# A nanobody against a helix and strand of a DUF6985 domain

How does a binder cover hydrophobic side chains that lie among carboxylates, which are costly to strip of water? That is the problem posed by this site on a DUF6985 domain-containing protein from Gemmatimonadaceae, where a helix and a neighbouring strand both mix leucines with acidic residues.

Target sequence: MGLFGPDPYTDAHFGVFTRRRGVWIARTALPGLGTVELCVAGDRKAPNQPSLALAHEAALQYRALREEIGRLLFEHLEPYADAVREGELEADAFNPAALRGPDDVWSHVEVLAVHVDTARQSFPIEVQVQVAWDEEHTLGLRIRDGRLVELCGSVLPPSA

Starting nanobody sequence: EVQLLESGGGLVQPGGSLRLSCAASGRPISSYYVGWFRQAPGKGREFVATIDRFFDNTYYGDSVKGRFTISRDNSKNTAYLQMNSLRAEDTAVYYCAATRYPPYDRSDESDYRYWGQGTQVTVSS

Folding the sequences together gives this model.
Amino acid sequence: MGLFGPDPYTDAHFGVFTRRRGVWIARTALPGLGTVELCVAGDRKAPNQPSLALAHEAALQYRALREEIGRLLFEHLEPYADAVREGELEADAFNPAALRGPDDVWSHVEVLAVHVDTARQSFPIEVQVQVAWDEEHTLGLRIRDGRLVELCGSVLPPSA
Amino acid sequence: EVQLLESGGGLVQPGGSLRLSCAASGRPISSYYVGWFRQAPGKGREFVATIDRFFDNTYYGDSVKGRFTISRDNSKNTAYLQMNSLRAEDTAVYYCAATRYPPYDRSDESDYRYWGQGTQVTVSS
């Protein structure tokens, strides 16, 4: 028992969570997402059990939305591709204008983190991704009840 | 590029309602994050409302939350601001704003690239 800070929390499936930045974080492999930061809400003693239970479903819910997410990300790419075509943006190592449709986006998307908080009723699950066409933002794919409810264009707003 | 034209402003009594329109031309409004800002005499621009590009999720300034509603009709290429329960402090020029790229801060006017000319709303008895 730690007198001055939270002890790690060990989950049989996800491994060891440590408390950082007000959440419980484990670096774990999720099916179809690779190794990510799994961030689960909870108090200073442990992840809350409803959010931990939802974390077991998060990868499945994300994967079930693959076609919808692909279309959404291709639409998010569209202004960047247009800027290249119009000469307003240079295409160096990556050219967004070369992508032909939603299926082409996936080799340019990296899942960084999965946040789960059942108290956040508007989007209990947020899958945070980096996309090759937007180096300045981390996108948030927000999910409730197995449905995609928002694309957050920047989960980390810039400092003033 | 997109041009924005606001309409629907005017004189209204306290407690009344107005609906502002922001007609877009040049490009589809569905390609943009859309917001409303207002400027009272002698003040800077204040964030009023924004609507997300993809899911029409809406966000409001604290002074208008519960009274104003932003919406968008992509088939008419127009965004709207429904203003209910109007108060004297709502008197301002209302501007429609848009940006193609995700704003870093939805409430920050510097994140919006395209602006209309404004429409006057005056709430007075």

All structures and changes in binding described here are predictions, not measurements. Residues are numbered sequentially along each chain, without an antibody numbering scheme. Each mutant is built on and compared with the current lead, initially the starting nanobody.

## CDR3 and the loop around His137

Y104G leaves the nanobody a weaker predicted binder. Tyr104, in CDR3, hydrogen-bonds to the target's His137 and rests against both it and Pro158. Glycine only grazes the target's Cys152 and Ser154, so the lost ring and hydrogen bond probably account for the decline.

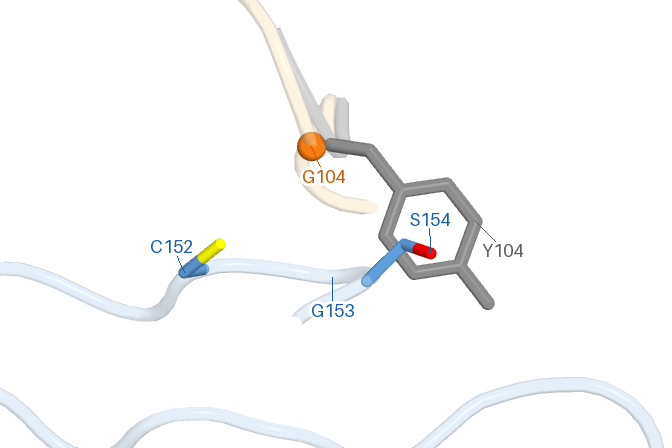
Y104G near target Cys152, Gly153 and Ser154, with the old binder overlaid on the new pose, the old side chain gray, the new residue orange and the target's residues blue. Each close-up shows one of several predicted models, with close polar atoms joined by dashes; the text goes by what most predictions agree on, which may be fewer bonds.

Carrying Y59L and Y104S, the modelled complex appears far less stable than the current lead. The mutations remove the hydrogen bond from CDR2's Tyr59 to target Glu150, along with Tyr104's hold on His137. No reliable binding arrangement emerges, and the damage cannot be divided between them.

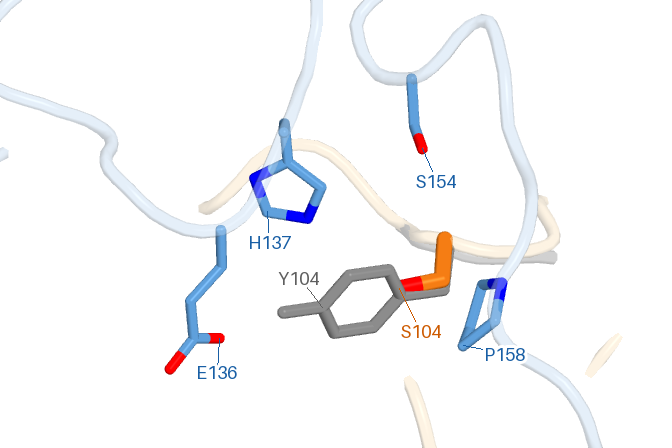
Y104S overlaid on the earlier pose, near target His137, Ser154 and Pro158.

In the mutant combining Y33S and Y104G, predicted recognition of the target is improved, and it becomes the current lead. Tyr33 in CDR1 only brushes target His76, and serine makes no lasting contact. Gly104 again gives up His137. Elsewhere, the binder's Pro102 gains contact with Leu151, its Asp52 is no longer close to the like-charged Glu150, and its Arg53 loses its hold on Glu75 and Pro79. Since Y104G alone is unfavorable, Y33S makes the difference in this pairing, perhaps by letting the loops settle differently.

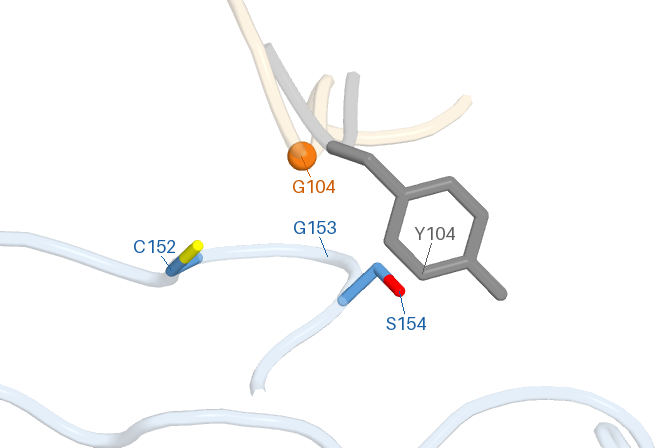
Y104G near target Cys152, Gly153 and Ser154, with the old binder overlaid on the new pose.

The mutant with R27H and G104P is expected to lose affinity. Arg27 in CDR1 forms salt bridges with target Asp82 and Glu86, which the shorter, mostly neutral histidine does not replace. Pro104 lies against His137 and Ser154, but the lost charge pairing or a stiffer CDR3 may outweigh that contact.

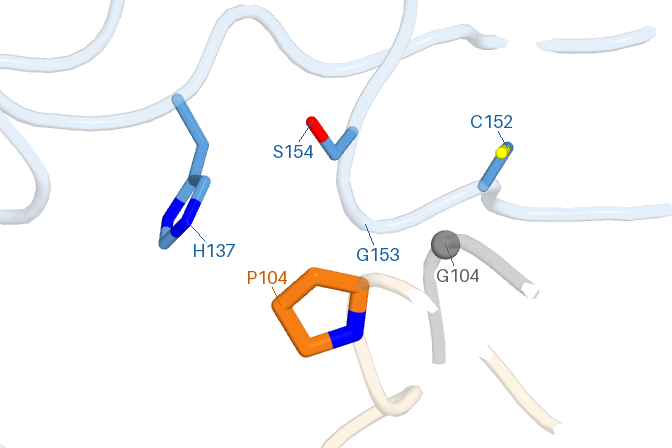
G104P beside target His137, Gly153 and Ser154.

## CDR2 and the strand around Glu150

The predicted effect of Y59F on binding is roughly neutral, and the current lead stays. Removing the hydroxyl ends the hydrogen bond to target Glu150, leaving the ring in faint contact. The bond seems to be worth little, possibly because water serves the carboxylate about as well.

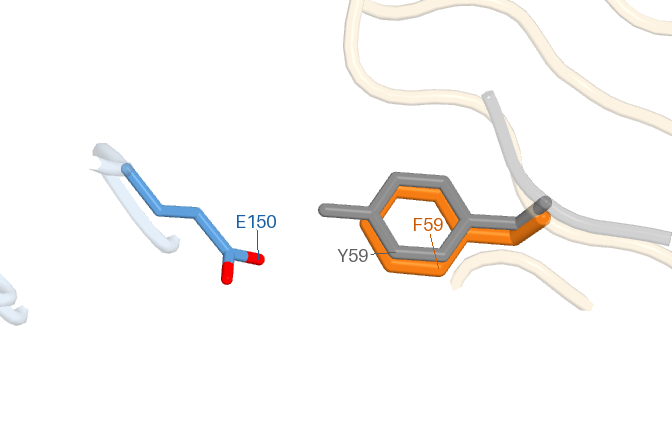
Y59F beside target Glu150.

With F55V, the nanobody is modelled as a far looser binder. Phe55 in CDR2 spans target Leu72 on the helix and Leu148, Val149 and Glu150 on the strand. With valine, no dependable pose is found. Valine is also hydrophobic, but it is short and branches next to the backbone, so it probably cannot bridge this patch.

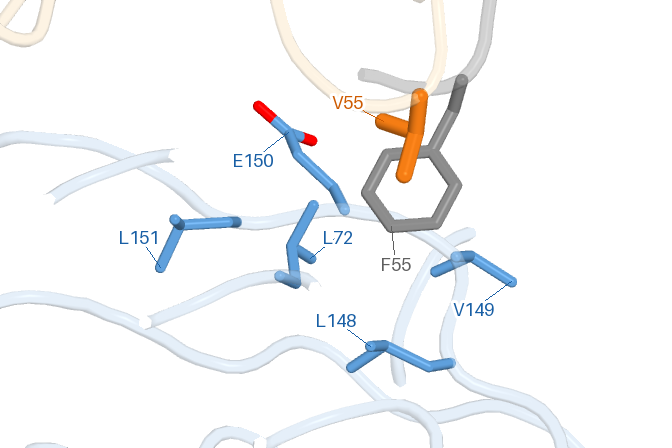
F55V with target Leu72, Leu148, Val149 and Glu150.

F54M and F55V together leave a much weaker predicted binder, again without a well-defined pose. In the current lead, Phe54 lies against target Leu72, Glu75, His76 and Leu151, next to the patch covered by Phe55. Because F55V alone causes a large loss, the result shows only that Met54 does not rescue it.

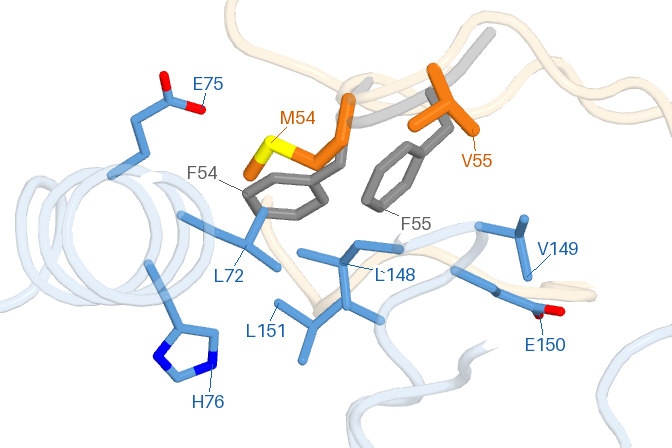
F54M and F55V overlaid on the earlier pose, with target Leu72, His76, Leu148 and Leu151.

Carrying Y59K and R106H, the computed complex appears less stable. Tyr59 and CDR3's Arg106 both engage target Glu150, through a hydrogen bond and a salt bridge respectively. Neither replacement holds a contact, and the binder's Pro102 slips from Leu151. Arg106 no longer sits near the target's like-charged Arg142, but that relief seems insufficient. Given the tolerance of Y59F, the salt bridge or the ring at 59 is a likelier cause than the hydroxyl.

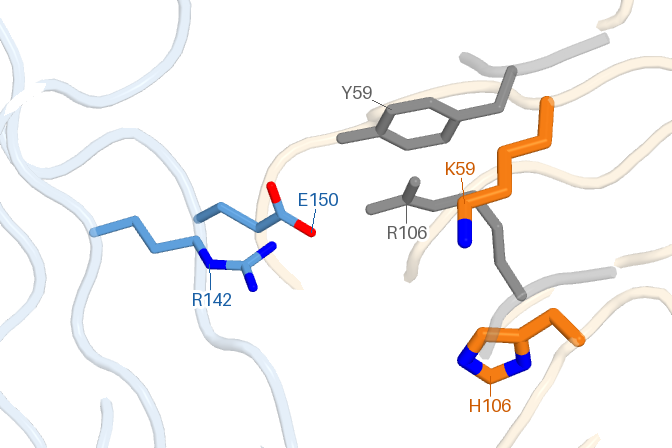
R106H and Y59K with target Arg142 and Glu150.

## The helix around Pro79 and the polar rim

In the mutant with R100I and G104Y, predicted recognition is far poorer. Arg100 in CDR3 rests on target Pro79 and pairs with Asp82, whereas isoleucine keeps only the Pro79 contact. The restored Tyr104 lies against Ser154, Val155 and Pro157 without recovering His137, and the binder's Glu1 comes near target Glu88. The lost salt bridge, the relocated ring and this repulsion could all contribute.

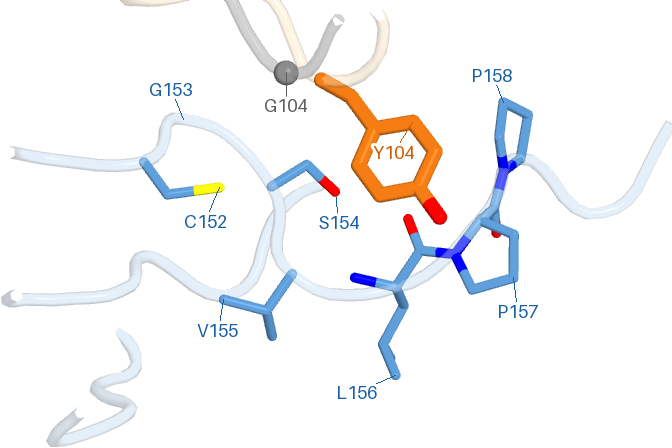
G104Y near target Ser154, Val155 and Pro157.

The mutant bearing R53K and Y101G is expected to lose much of its affinity. Arg53 in CDR2 only skims target Glu75, while Tyr101 in CDR3 covers Pro79 and Tyr80. The mutant has no convincing pose. Removing the ring is the more plausible cause, though neither mutation is tested alone.

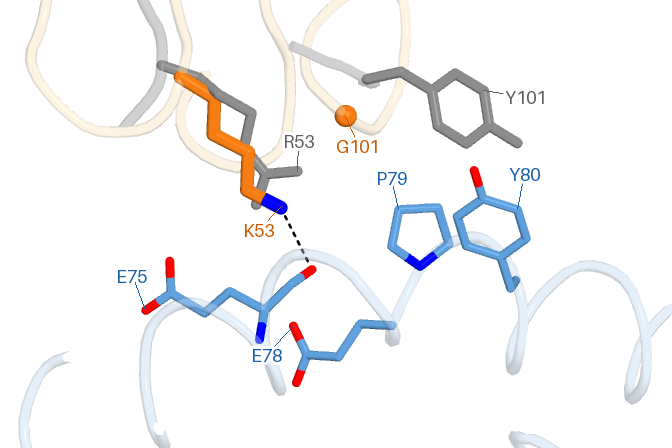
R53K and Y101G with target Glu75, Glu78, Pro79 and Tyr80.

The computed effect of Y59R with R100K is strongly negative, and the binder's placement becomes uncertain. Tyr59 normally meets target Glu150, and Arg100 meets Pro79 and Asp82. Both replacements are positive and nominally suit those acids, which suggests that shape and bonding geometry matter as well as charge.

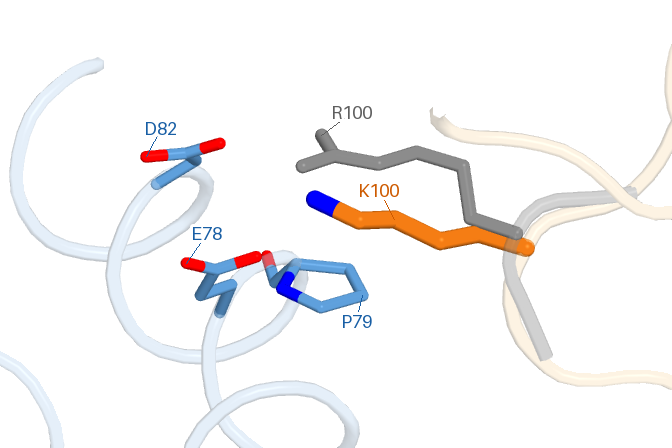
R100K overlaid on the earlier pose, with target Glu78, Pro79 and Asp82.

With R27N and N57F, the predicted binding is far looser. Asn27 lacks the arginine's salt bridges to target Asp82 and Glu86. Asn57 in CDR2 hydrogen-bonds to the backbone of Val149, which a phenyl ring cannot do, and Phe57 lies against Glu150 instead. The binder's Arg106 loses Glu150 and leaves Arg142, while its Asp105 gains a salt bridge to Arg142 and a backbone hydrogen bond to Ser154. These new bonds apparently do not repay the losses.

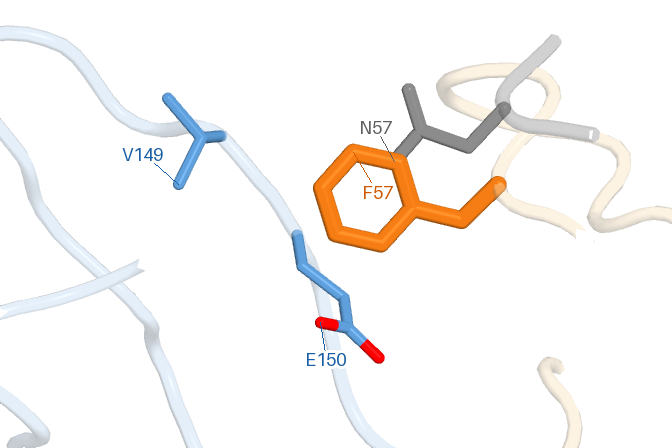
N57F beside target Val149 and Glu150.

## The surface around His76, Leu151 and Leu72

F54Y with P103V leaves a weaker binder in the prediction. Tyr54 keeps target Leu72 and Leu151 but loses the phenylalanine's contacts with Glu75 and His76. In CDR3, Pro103 makes a backbone hydrogen bond with target Gly153, whereas valine only grazes Cys152 and Gly153. The added hydroxyl may displace the ring, or losing proline may loosen the loop.

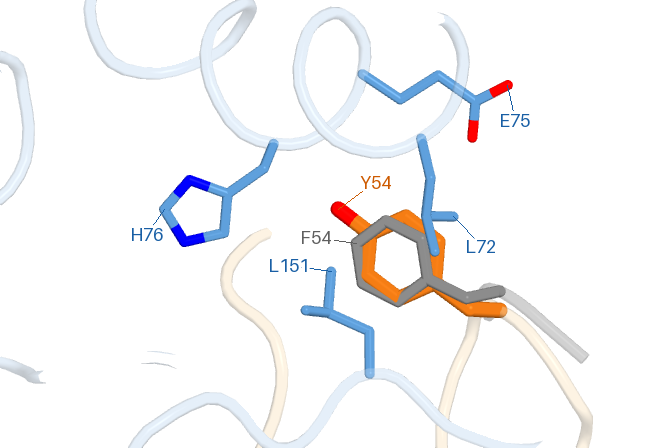
F54Y with target Leu72, Glu75, His76 and Leu151.

Carrying P102L, the modelled complex appears more stable, and this mutant becomes the current lead. Leucine meets the same target residues as proline, namely His76, Leu151 and Gly153, but its larger side chain probably fills the space more fully. The neighbouring Tyr101 gains a hydrogen bond to the backbone of target Pro79. The improvement comes even though Arg27 loses its salt bridge to Asp82.

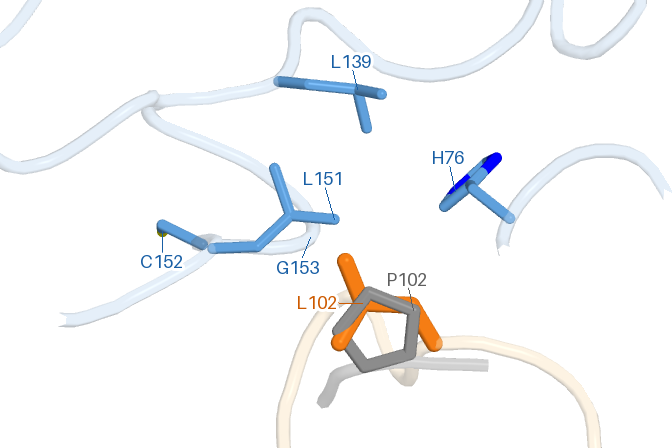
P102L with target His76, Leu151 and Gly153.

In the mutant with F55M and D56G, predicted recognition is improved, and both mutations are carried forward. Met55 keeps the phenylalanine's contacts with target Leu72, Leu148, Val149 and Glu150, presumably because it has the reach that valine lacks. Position 56 makes no lasting contact before or after, although glycine may ease the CDR2 turn and removes a negative charge facing an acidic site. The binder's Arg53 regains its hydrogen bond to the Glu75 backbone, while Phe54 leaves Leu72. Neither mutation can be credited alone.

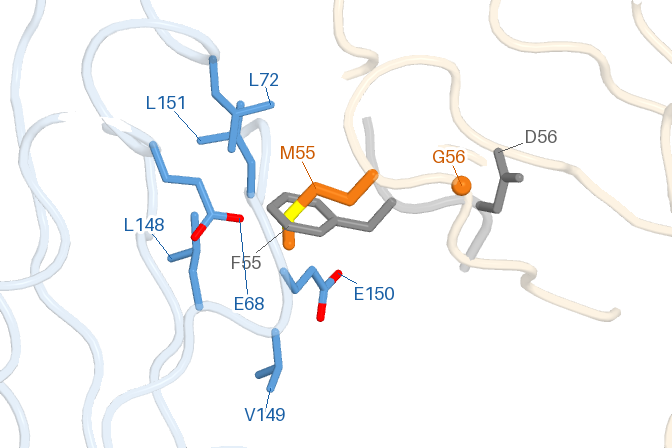
F55M and D56G with target Leu72, Leu148, Val149 and Glu150.

## The whole interface

The best design carries Y33S, F55M, D56G, P102L and Y104G. It is predicted to bind far better than the starting nanobody, and its interface is modelled with confidence.

Final sequence: EVQLLESGGGLVQPGGSLRLSCAASGRPISSYSVGWFRQAPGKGREFVATIDRFMGNTYYGDSVKGRFTISRDNSKNTAYLQMNSLRAEDTAVYYCAATRYLPGDRSDESDYRYWGQGTQVTVSS

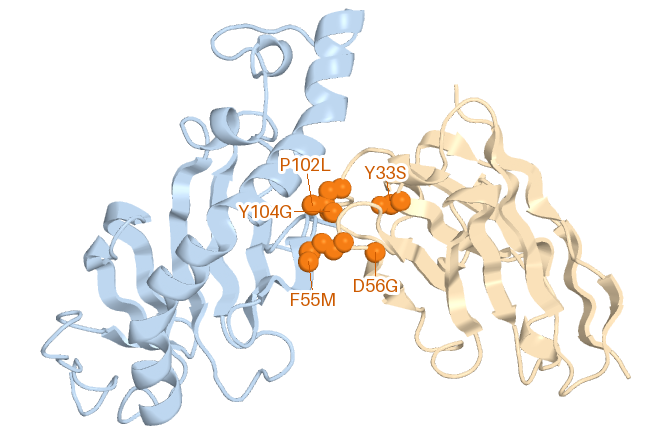
The final complex, with the target pale blue, the binder pale orange and the side chains that differ from the start shown as orange spheres.

The predictions favor a hydrophobic centre with enough reach to join helix and strand. Binder position 55 calls for a long or aromatic side chain, methionine or phenylalanine, over target Leu72 and Leu148. Leucine is preferred to proline at 102, against His76 and Leu151, which Phe54 also covers. Tyr101 lies over Pro79 and Tyr80.

Around this centre, the favored design sets arginines against the target's acids: Arg53 with Glu78, Arg100 with Asp82, Arg106 with Glu150 and Arg113 with Glu88. Asn57 bonds to the Val149 backbone, and either tyrosine or phenylalanine serves at 59. Support for the individual polar positions is less direct, coming from modelled contacts and double mutants.

The predictions argue most clearly against valine at 55, and against glycine at 104 while Tyr33 remains. They also counsel caution in removing the ring at 59 or 101, or in replacing Arg100, Arg106 or Asn57, even when the substitute offers a complementary charge or more bulk.